Client: The target is a tail terminator from an unclassified Sphingomonas, possibly just one domain: MSKRTNVLFALRDLFANALTDMQVEVIGLDGSEAAPTRPRAAGRMLIATGDPGEPQVDLSPLAYNYDHGIPVALMLFGDVGEDGFVETFDRISDAINGDRTLGGRCDWCEPTAPTTEGEFTENGAVVGRSAEFFVVASYVTASPLS

The starting minibinder is: MENLSPLEKAKLFSEMVDEILEYLKENASKMTEEELEEIAEEIDEFVEELGKELRKEVDPSTFALIYVNLLGRADLIHEKIDEIVEEYKKNN

Structure prediction before any mutation:
Amino acid sequence: MSKRTNVLFALRDLFANALTDMQVEVIGLDGSEAAPTRPRAAGRMLIATGDPGEPQVDLSPLAYNYDHGIPVALMLFGDVGEDGFVETFDRISDAINGDRTLGGRCDWCEPTAPTTEGEFTENGAVVGRSAEFFVVASYVTASPLS
Amino acid sequence: MENLSPLEKAKLFSEMVDEILEYLKENASKMTEEELEEIAEEIDEFVEELGKELRKEVDPSTFALIYVNLLGRADLIHEKIDEIVEEYKKNN
Repeated sequence: MSKRTNVLFALRDLFANALTDMQVEVIGLDGSEAAPTRPRAAGRMLIATGDPGEPQVDLSPLAYNYDHGIPVALMLFGDVGEDGFVETFDRISDAINGDRTLGGRCDWCEPTAPTTEGEFTENGAVVGRSAEFFVVASYVTASPLS
Repeated sequence: MENLSPLEKAKLFSEMVDEILEYLKENASKMTEEELEEIAEEIDEFVEELGKELRKEVDPSTFALIYVNLLGRADLIHEKIDEIVEEYKKNN
């Protein structure tokens, strides 16, 4: 398993443990991302693979340094106002503060400020709301293919 | 829907959720549990295939946001179906 894939699954595990009332999944790898949860969870979080970007290359010794922006999207069900993500983001922030290296799989991870993207309505009433942020994971590989 | 882009399909599905929920409400008494589960499976298949198309069309952050909204809407439809099935069991 590549280092970038290990980082993604470690991030999923971190958030799933912090957000036990939510369904947390990595998307864009193998496996189904479409299965509903019964009963419905309080929300969903999707962690996309993102793009590691161009590495900063060291030459003595040879090393590839990445600042990998990992998109994270979430949906909370219910009549969630613009402030409705506060508790969820507090739990996310606490989880990241408690494990900035993702169990030693990266050198550092740092969240970005979230954006609230939209309302989810049913018959004119808000029944959910979505948001997105990024986790920037900094890690080093011996090869772009690792 | 064959002539629609994946983004147009996602928008149309989002707009149709109220119609799907109302259809289920109005026709619940005329539907078997098997028929309700078939609707749930069709929704899942539609969302899964649309997700595969979207992944090819948009960048990962746009995909994640759109797809979480599609899954949320599918969850509401599933919840409605489960409510209908449970109400039938209580009354019989």

How does it sit?

Consultant: All structures and outcomes here are computed, with each edit's effect inferred from a model's rating of the interface. The binder's third helix lies across the target's strands, touching target I27, L46, M75, F77 and F120, among others. Its second helix reaches loops at target G28, P36 and R38, and its first meets target E122 and N123.

Client: Round one makes E48K and R55N in the binder's second helix. E48 has no steady contact, while R55 hydrogen-bonds to target G28's backbone. Tighter, looser or the same?

Consultant: Tighter, by prediction, so this becomes the working design. K48 forms a salt bridge with target E33, N55 only grazes G28, and binder Y67 gains target I27. The charge pairing plausibly helps, though neither edit is isolated.

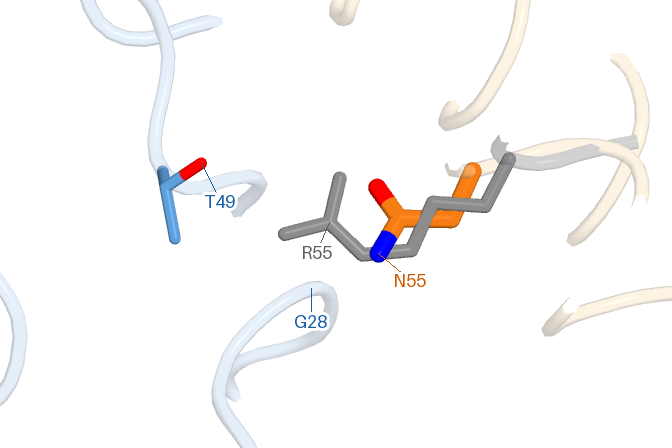
R55N near target G28 and T49, with the old side chain gray, the new one orange and target residues blue. These views use one predicted model apiece and draw its polar contacts as dashes; the text follows the consensus of the predictions, so the two can differ.

Client: Next come E37R, R73Y and E79I. E37 now has no steady partner, R73 rests on target F120, and E79 pairs with target R40. What is the net effect?

Consultant: None is predicted, so the working design stays. Y73 keeps F120, while R37 and I79 hold nothing steadily. The R40 salt bridge looks dispensable.

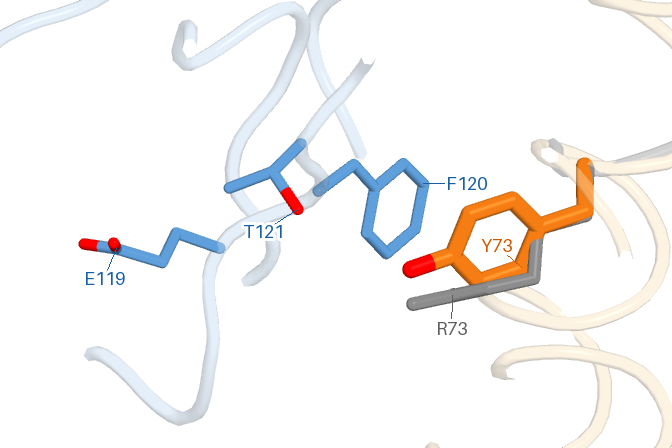
R73Y beside target E119, F120 and T121.

Client: In the third helix, P60 touches target G50 and F63 touches target I27. Would P60D with F63G beat the working design?

Consultant: Probably not; it is predicted to fall short. D60 adds a hydrogen bond to G50's backbone, but G63 loses I27. Glycine gives up a hydrophobic contact and may loosen the helix.

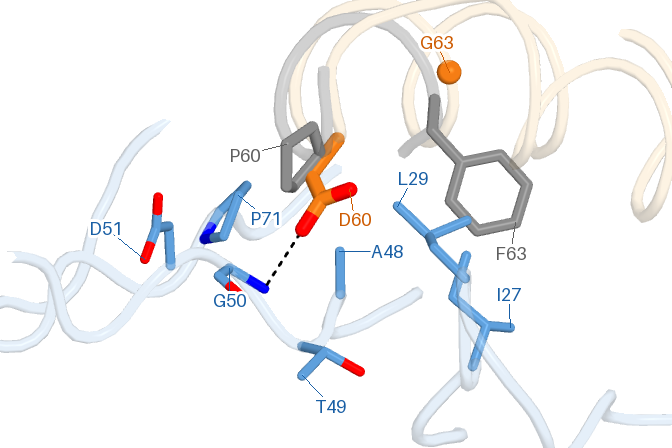
P60D and F63G near target I27, T49 and G50.

Client: V68 nestles among target L46, A73, L74 and M75, and R73 lies against target F120. Is V68A with R73Y an upgrade or a downgrade?

Consultant: A predicted downgrade. A68 retains only L46, while Y73 keeps F120. Since R73Y appeared harmless earlier, the likelier cause is alanine underfilling a hydrophobic patch.

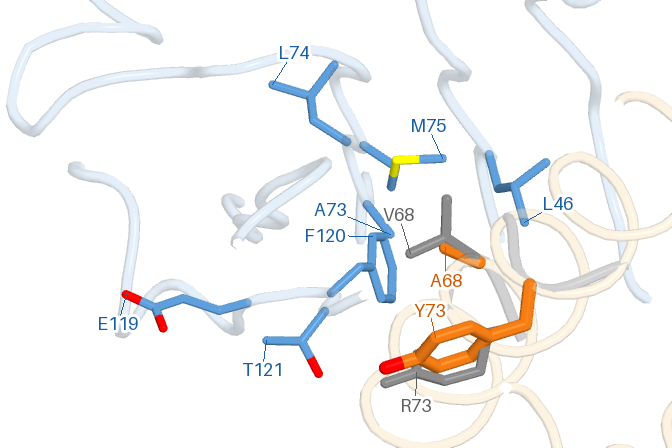
V68A and R73Y with target L46, A73, M75 and F120.

Client: D18, in the first helix, sits near the like-charged target E122, and D82 has no steady contact here. After D18A and D82M, how well does it bind?

Consultant: Less well, the model predicts. A18 just brushes E122, and M82 finds no partner. Removing a repulsion ought to help, so the contacts don't explain this.

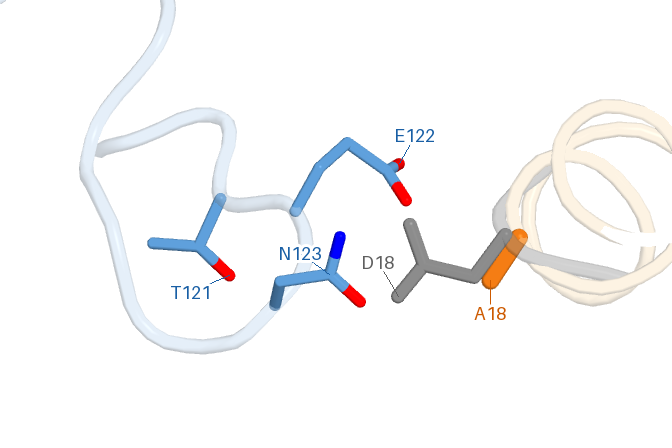
D18A near target T121, E122 and N123.

Client: L71 sits against target A34, R44 and L46, while E37 and D82 lack steady partners. Briefly: E37R, L71Y and D82A, and binding?

Consultant: They badly impair predicted binding, and the model cannot place the binder reliably. Tyrosine may be too bulky for leucine's niche, though the other edits could contribute.

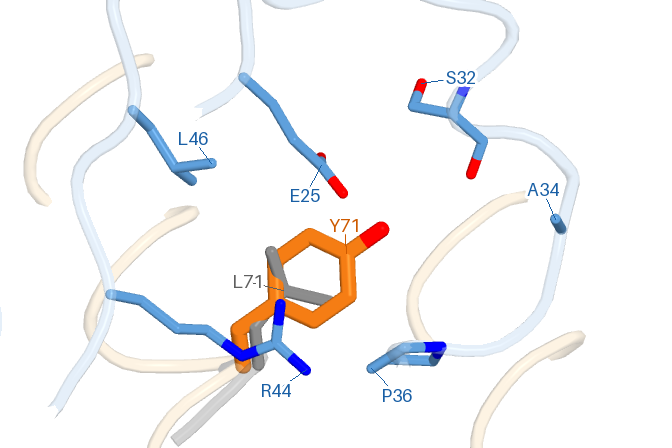
L71Y among target A34, P36, R44 and L46.

Client: Now P60N, V68A and L71V. P60 meets target G50, and V68 and L71 flank target L46. Your verdict?

Consultant: Far looser, as modelled. N60 hydrogen-bonds to target T49 and G50, but A68 holds only target M75, V71 loses target A34, and binder S61 loses target P71. Shrinking two neighbouring hydrophobic side chains probably costs more than those bonds repay.

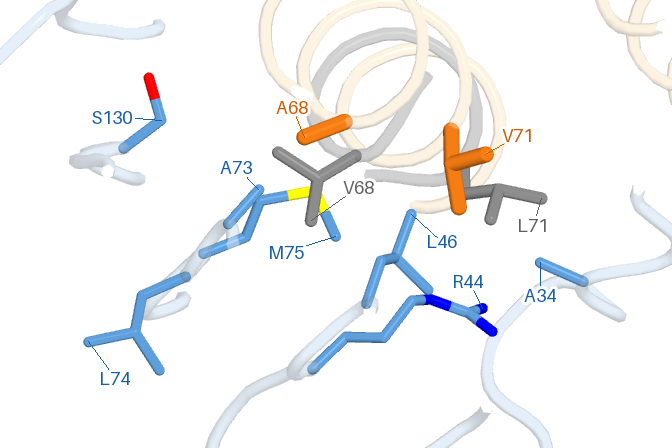
V68A and L71V near target R44, L46 and M75.

Client: L21 touches target E122, D44 has no steady contact, and N69 touches target M75 and F120. What is the net effect of L21I, D44S and N69H?

Consultant: A predicted gain, and all three enter the working design. H69 lies against M75 and hydrogen-bonds to target S130, S44 meets target P36, and I21 only skims E122. Binder Y67 also bonds to target A34's backbone, and binder D18 and K52 reach target N123 and E33, respectively. Histidine's polar ring may suit this partly hydrophobic spot, but the credit is shared.

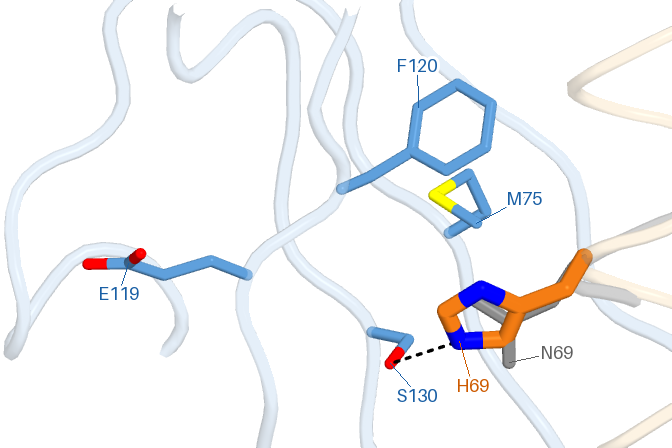
N69H beside target M75, F120 and S130.

Client: P60 contacts target G50, V68 covers target L46, A73 and M75, and L76 meets target F120, E122 and V127. Would P60L, V68A and L76I beat the working design?

Consultant: Probably not; the prediction falls far short, with no trustworthy placement. V68A is again suspect, and isoleucine's branching may fit position 76 poorly.

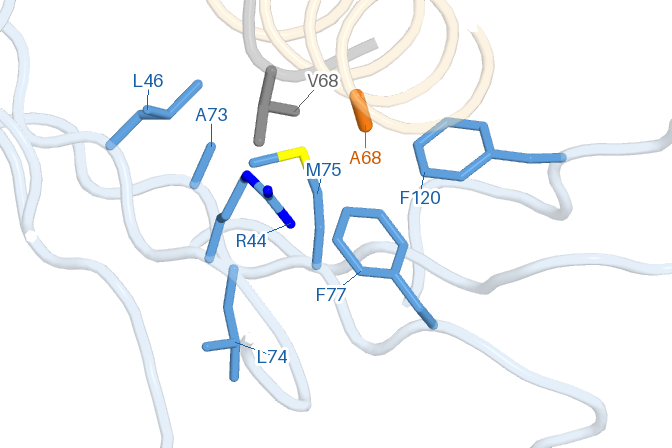
V68A near target L46, A73 and M75.

Client: N55 now hydrogen-bonds to target G28 and E33, and A74 touches target P36. Is N55T with A74W an upgrade or a downgrade?

Consultant: A large predicted downgrade. T55 loses both bonds. W74 keeps P36, but binder E37, S44 and K52 lose their contacts with the target's E33–R38 loop. Either the missing bonds or tryptophan's bulk could be responsible.

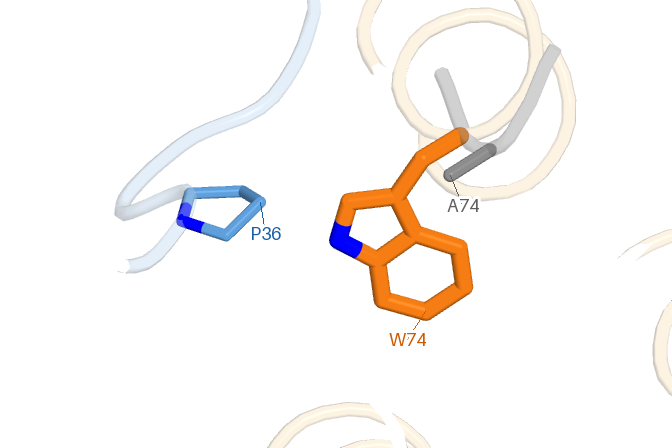
A74W against target P36.

Client: P60 rests on target G50, E79 has no steady partner, and D82 now pairs with target R38. How well does it bind after P60I, E79S and D82E?

Consultant: Far less well, by prediction, and no dependable complex emerges. Proline may suit the start of this helix, or the longer acid may pair poorly with R38; the causes can't be separated.

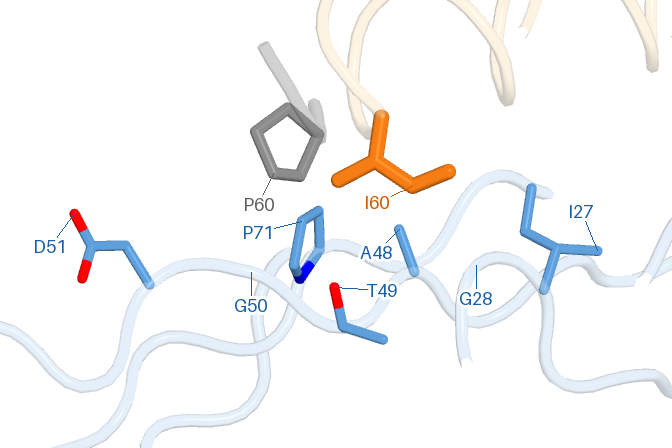
P60I near target T49, G50 and P71.

Client: V47 has no steady contact, H69 bonds to target S130, and R73 touches target F120 and bonds to target T121's backbone. Briefly: V47K, H69F and R73H?

Consultant: They sharply impair predicted binding, leaving the binder's position uncertain. Phenylalanine cannot make the S130 bond, and lysine at 47 might disturb the binder's own fold.

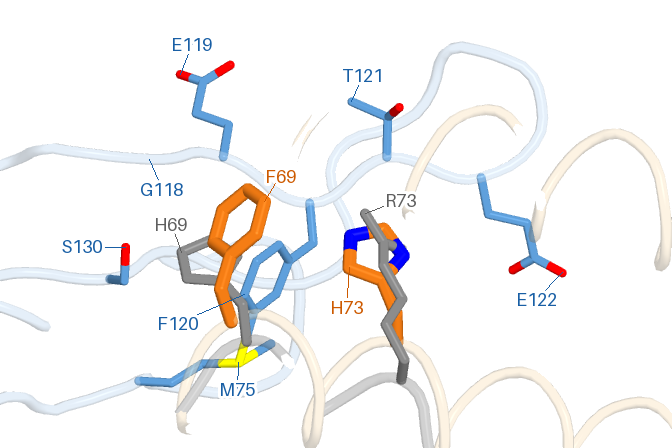
H69F and R73H near target M75, F120, T121 and S130.

Client: S61 touches target P71 and F134, and R73 holds target F120 and T121. Tighter, looser or the same with S61M and R73Y?

Consultant: The same, as predicted, so neither is kept. M61 adds target E132 and F133, but Y73 drops the T121 bond, and binder K52, N55 and D75 each lose a contact. Gains and losses may cancel.

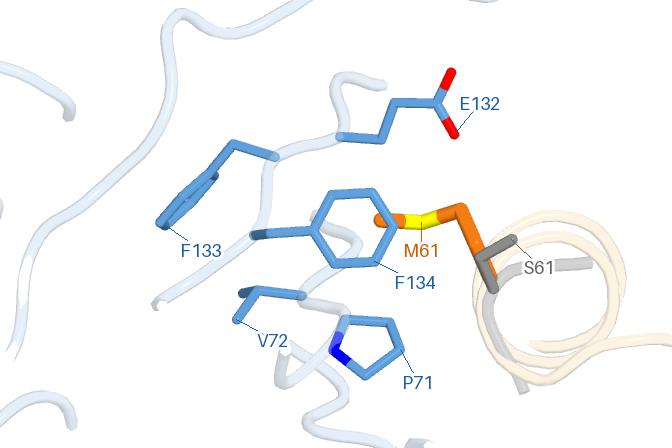
S61M beside target P71, E132, F133 and F134.

Client: A64 lightly touches target I27, L46, A48, A73 and E132, and G72 grazes target F77 and F120. What is the net effect of A64V and G72D?

Consultant: A large predicted loss. V64 presses on all those partners but E132, D72 meets target M75 and F77, and binder N55 loses target G28. Added bulk may prop the helix away, and aspartate puts charge against hydrophobic groups.

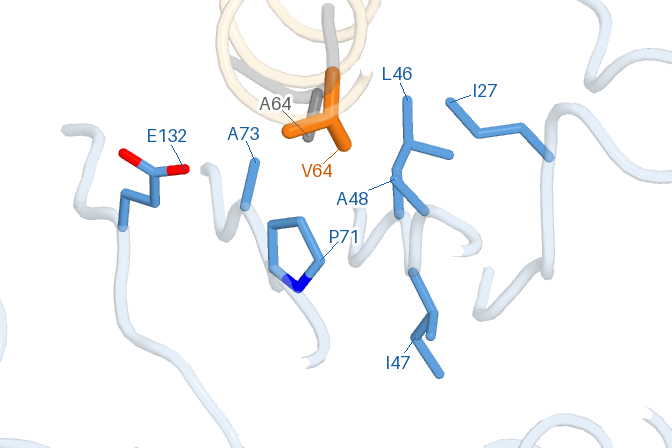
A64V among target I27, L46, A48 and A73.

Client: F63 leans on target I27, and G72 sits just above target F77 and F120. Would F63L with G72D beat the working design?

Consultant: Probably not; it is predicted to fall far short. L63 keeps I27. D72 forms a salt bridge with target R40 but again meets target M75 and F77, while binder H69 loses M75. Two large losses share G72D, making it the likely culprit.

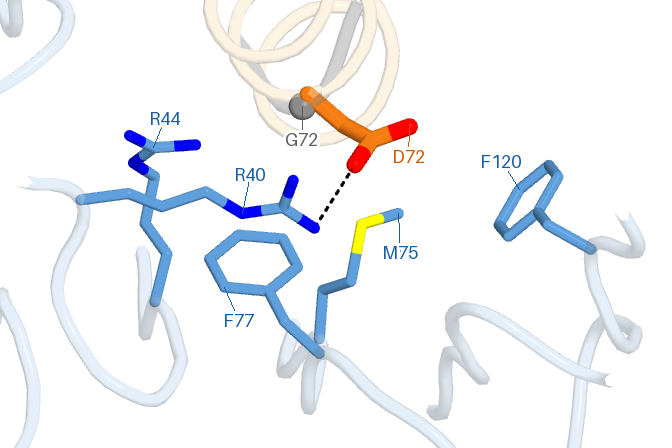
G72D near target R40, M75 and F77.

Client: D18 touches target N123, V68 sits on target L46, A73 and M75, and D82 pairs with target R38. Are D18M, V68Y and D82E an upgrade or a downgrade?

Consultant: A steep predicted downgrade, without a credible bound arrangement. Tyrosine may overfill the space that alanine underfills, though the other two edits cloud that reading.

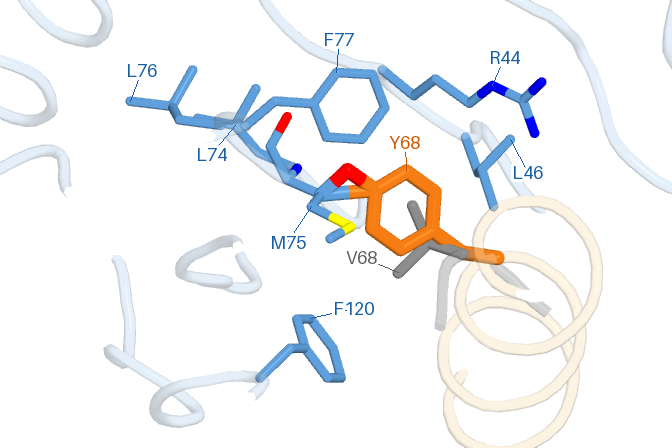
V68Y near target L46, M75 and F77.

Client: E22 brushes target N123, and L71 contacts target A35, P36, R44 and L46. After E22M and L71M, how well does it bind?

Consultant: About as well, the model suggests, so the working design stands. M22 holds nothing steadily, and M71 keeps all but A35. Flexible, hydrophobic methionine seems a fair substitute for leucine.

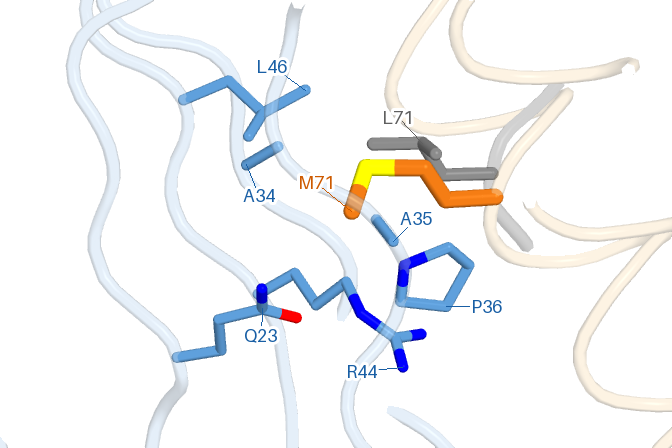
L71M among target A35, P36, R44 and L46.

Client: With E22 grazing target N123 and A74 touching target P36, what do E22D and A74F do?

Consultant: They have no predicted effect and aren't kept. D22 loses its contact, F74 reaches target P36 and T37, and binder E37 loses its salt bridge with target R38. A ring apparently fits at 74, so the earlier loss may reflect N55T or tryptophan's greater size.

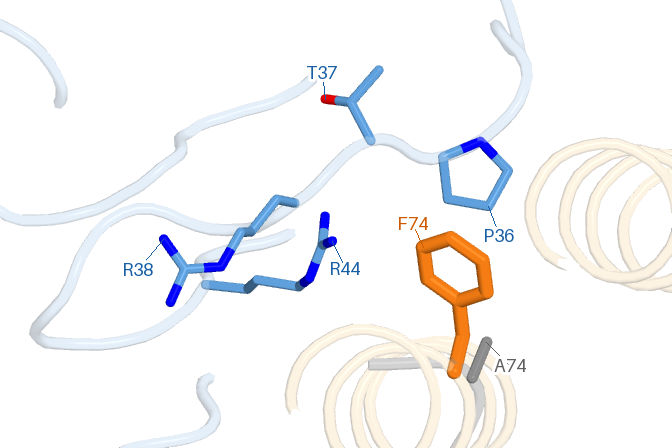
A74F beside target P36, T37 and R38.

Client: L71 lies against target A35, P36, R44 and L46, while D75 pairs with R44 and touches target F77. Your verdict on L71K with D75S?

Consultant: Far looser, by prediction, with no reliable docking. The pair puts a positive charge near R44 and removes its acidic partner, which is probably unfavorable twice over.

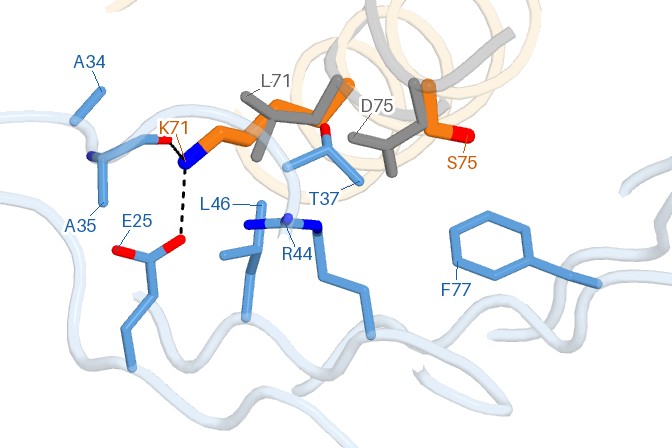
L71K and D75S near target R44, L46 and F77.

Client: Which design is best overall?

Consultant: The one from round eight, carrying E48K, R55N, L21I, D44S and N69H. It is predicted to bind far better than the start, with a confidently modelled interface. Its sequence is: MENLSPLEKAKLFSEMVDEIIEYLKENASKMTEEELEEIAEEISEFVKELGKELNKEVDPSTFALIYVHLLGRADLIHEKIDEIVEEYKKNN

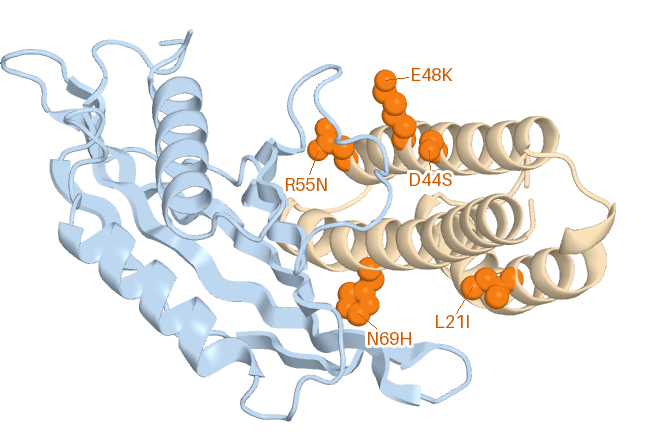
The whole final complex, with the target pale blue, the binder pale orange and side chains that differ from the start as orange spheres.

Client: What does this target want from a binder?

Consultant: The predictions favor a closely fitted third helix, though grouped edits make each position's role an inference. They favor valine at binder 68 against target L46, A73 and M75, leucine or methionine at 71 by target R44 and L46, and hydrophobic F63 and L76 on either side. Binder A64 and G72 seem best left small.

Around that core, the favored design uses polar partners: binder H69 for target S130, D75 for target R44, D82 for target R38, and N55 for target G28 and E33. Binder 61, 73 and 74 accept some larger or aromatic side chains without predicted gain.

The predictions argue against shrinking or greatly enlarging binder 68 and 71, or putting charge at 71 or 72. Every variant replacing binder P60 also fares worse, even with new hydrogen bonds, so extra contacts at the edge seem a poor trade for a snug hydrophobic centre.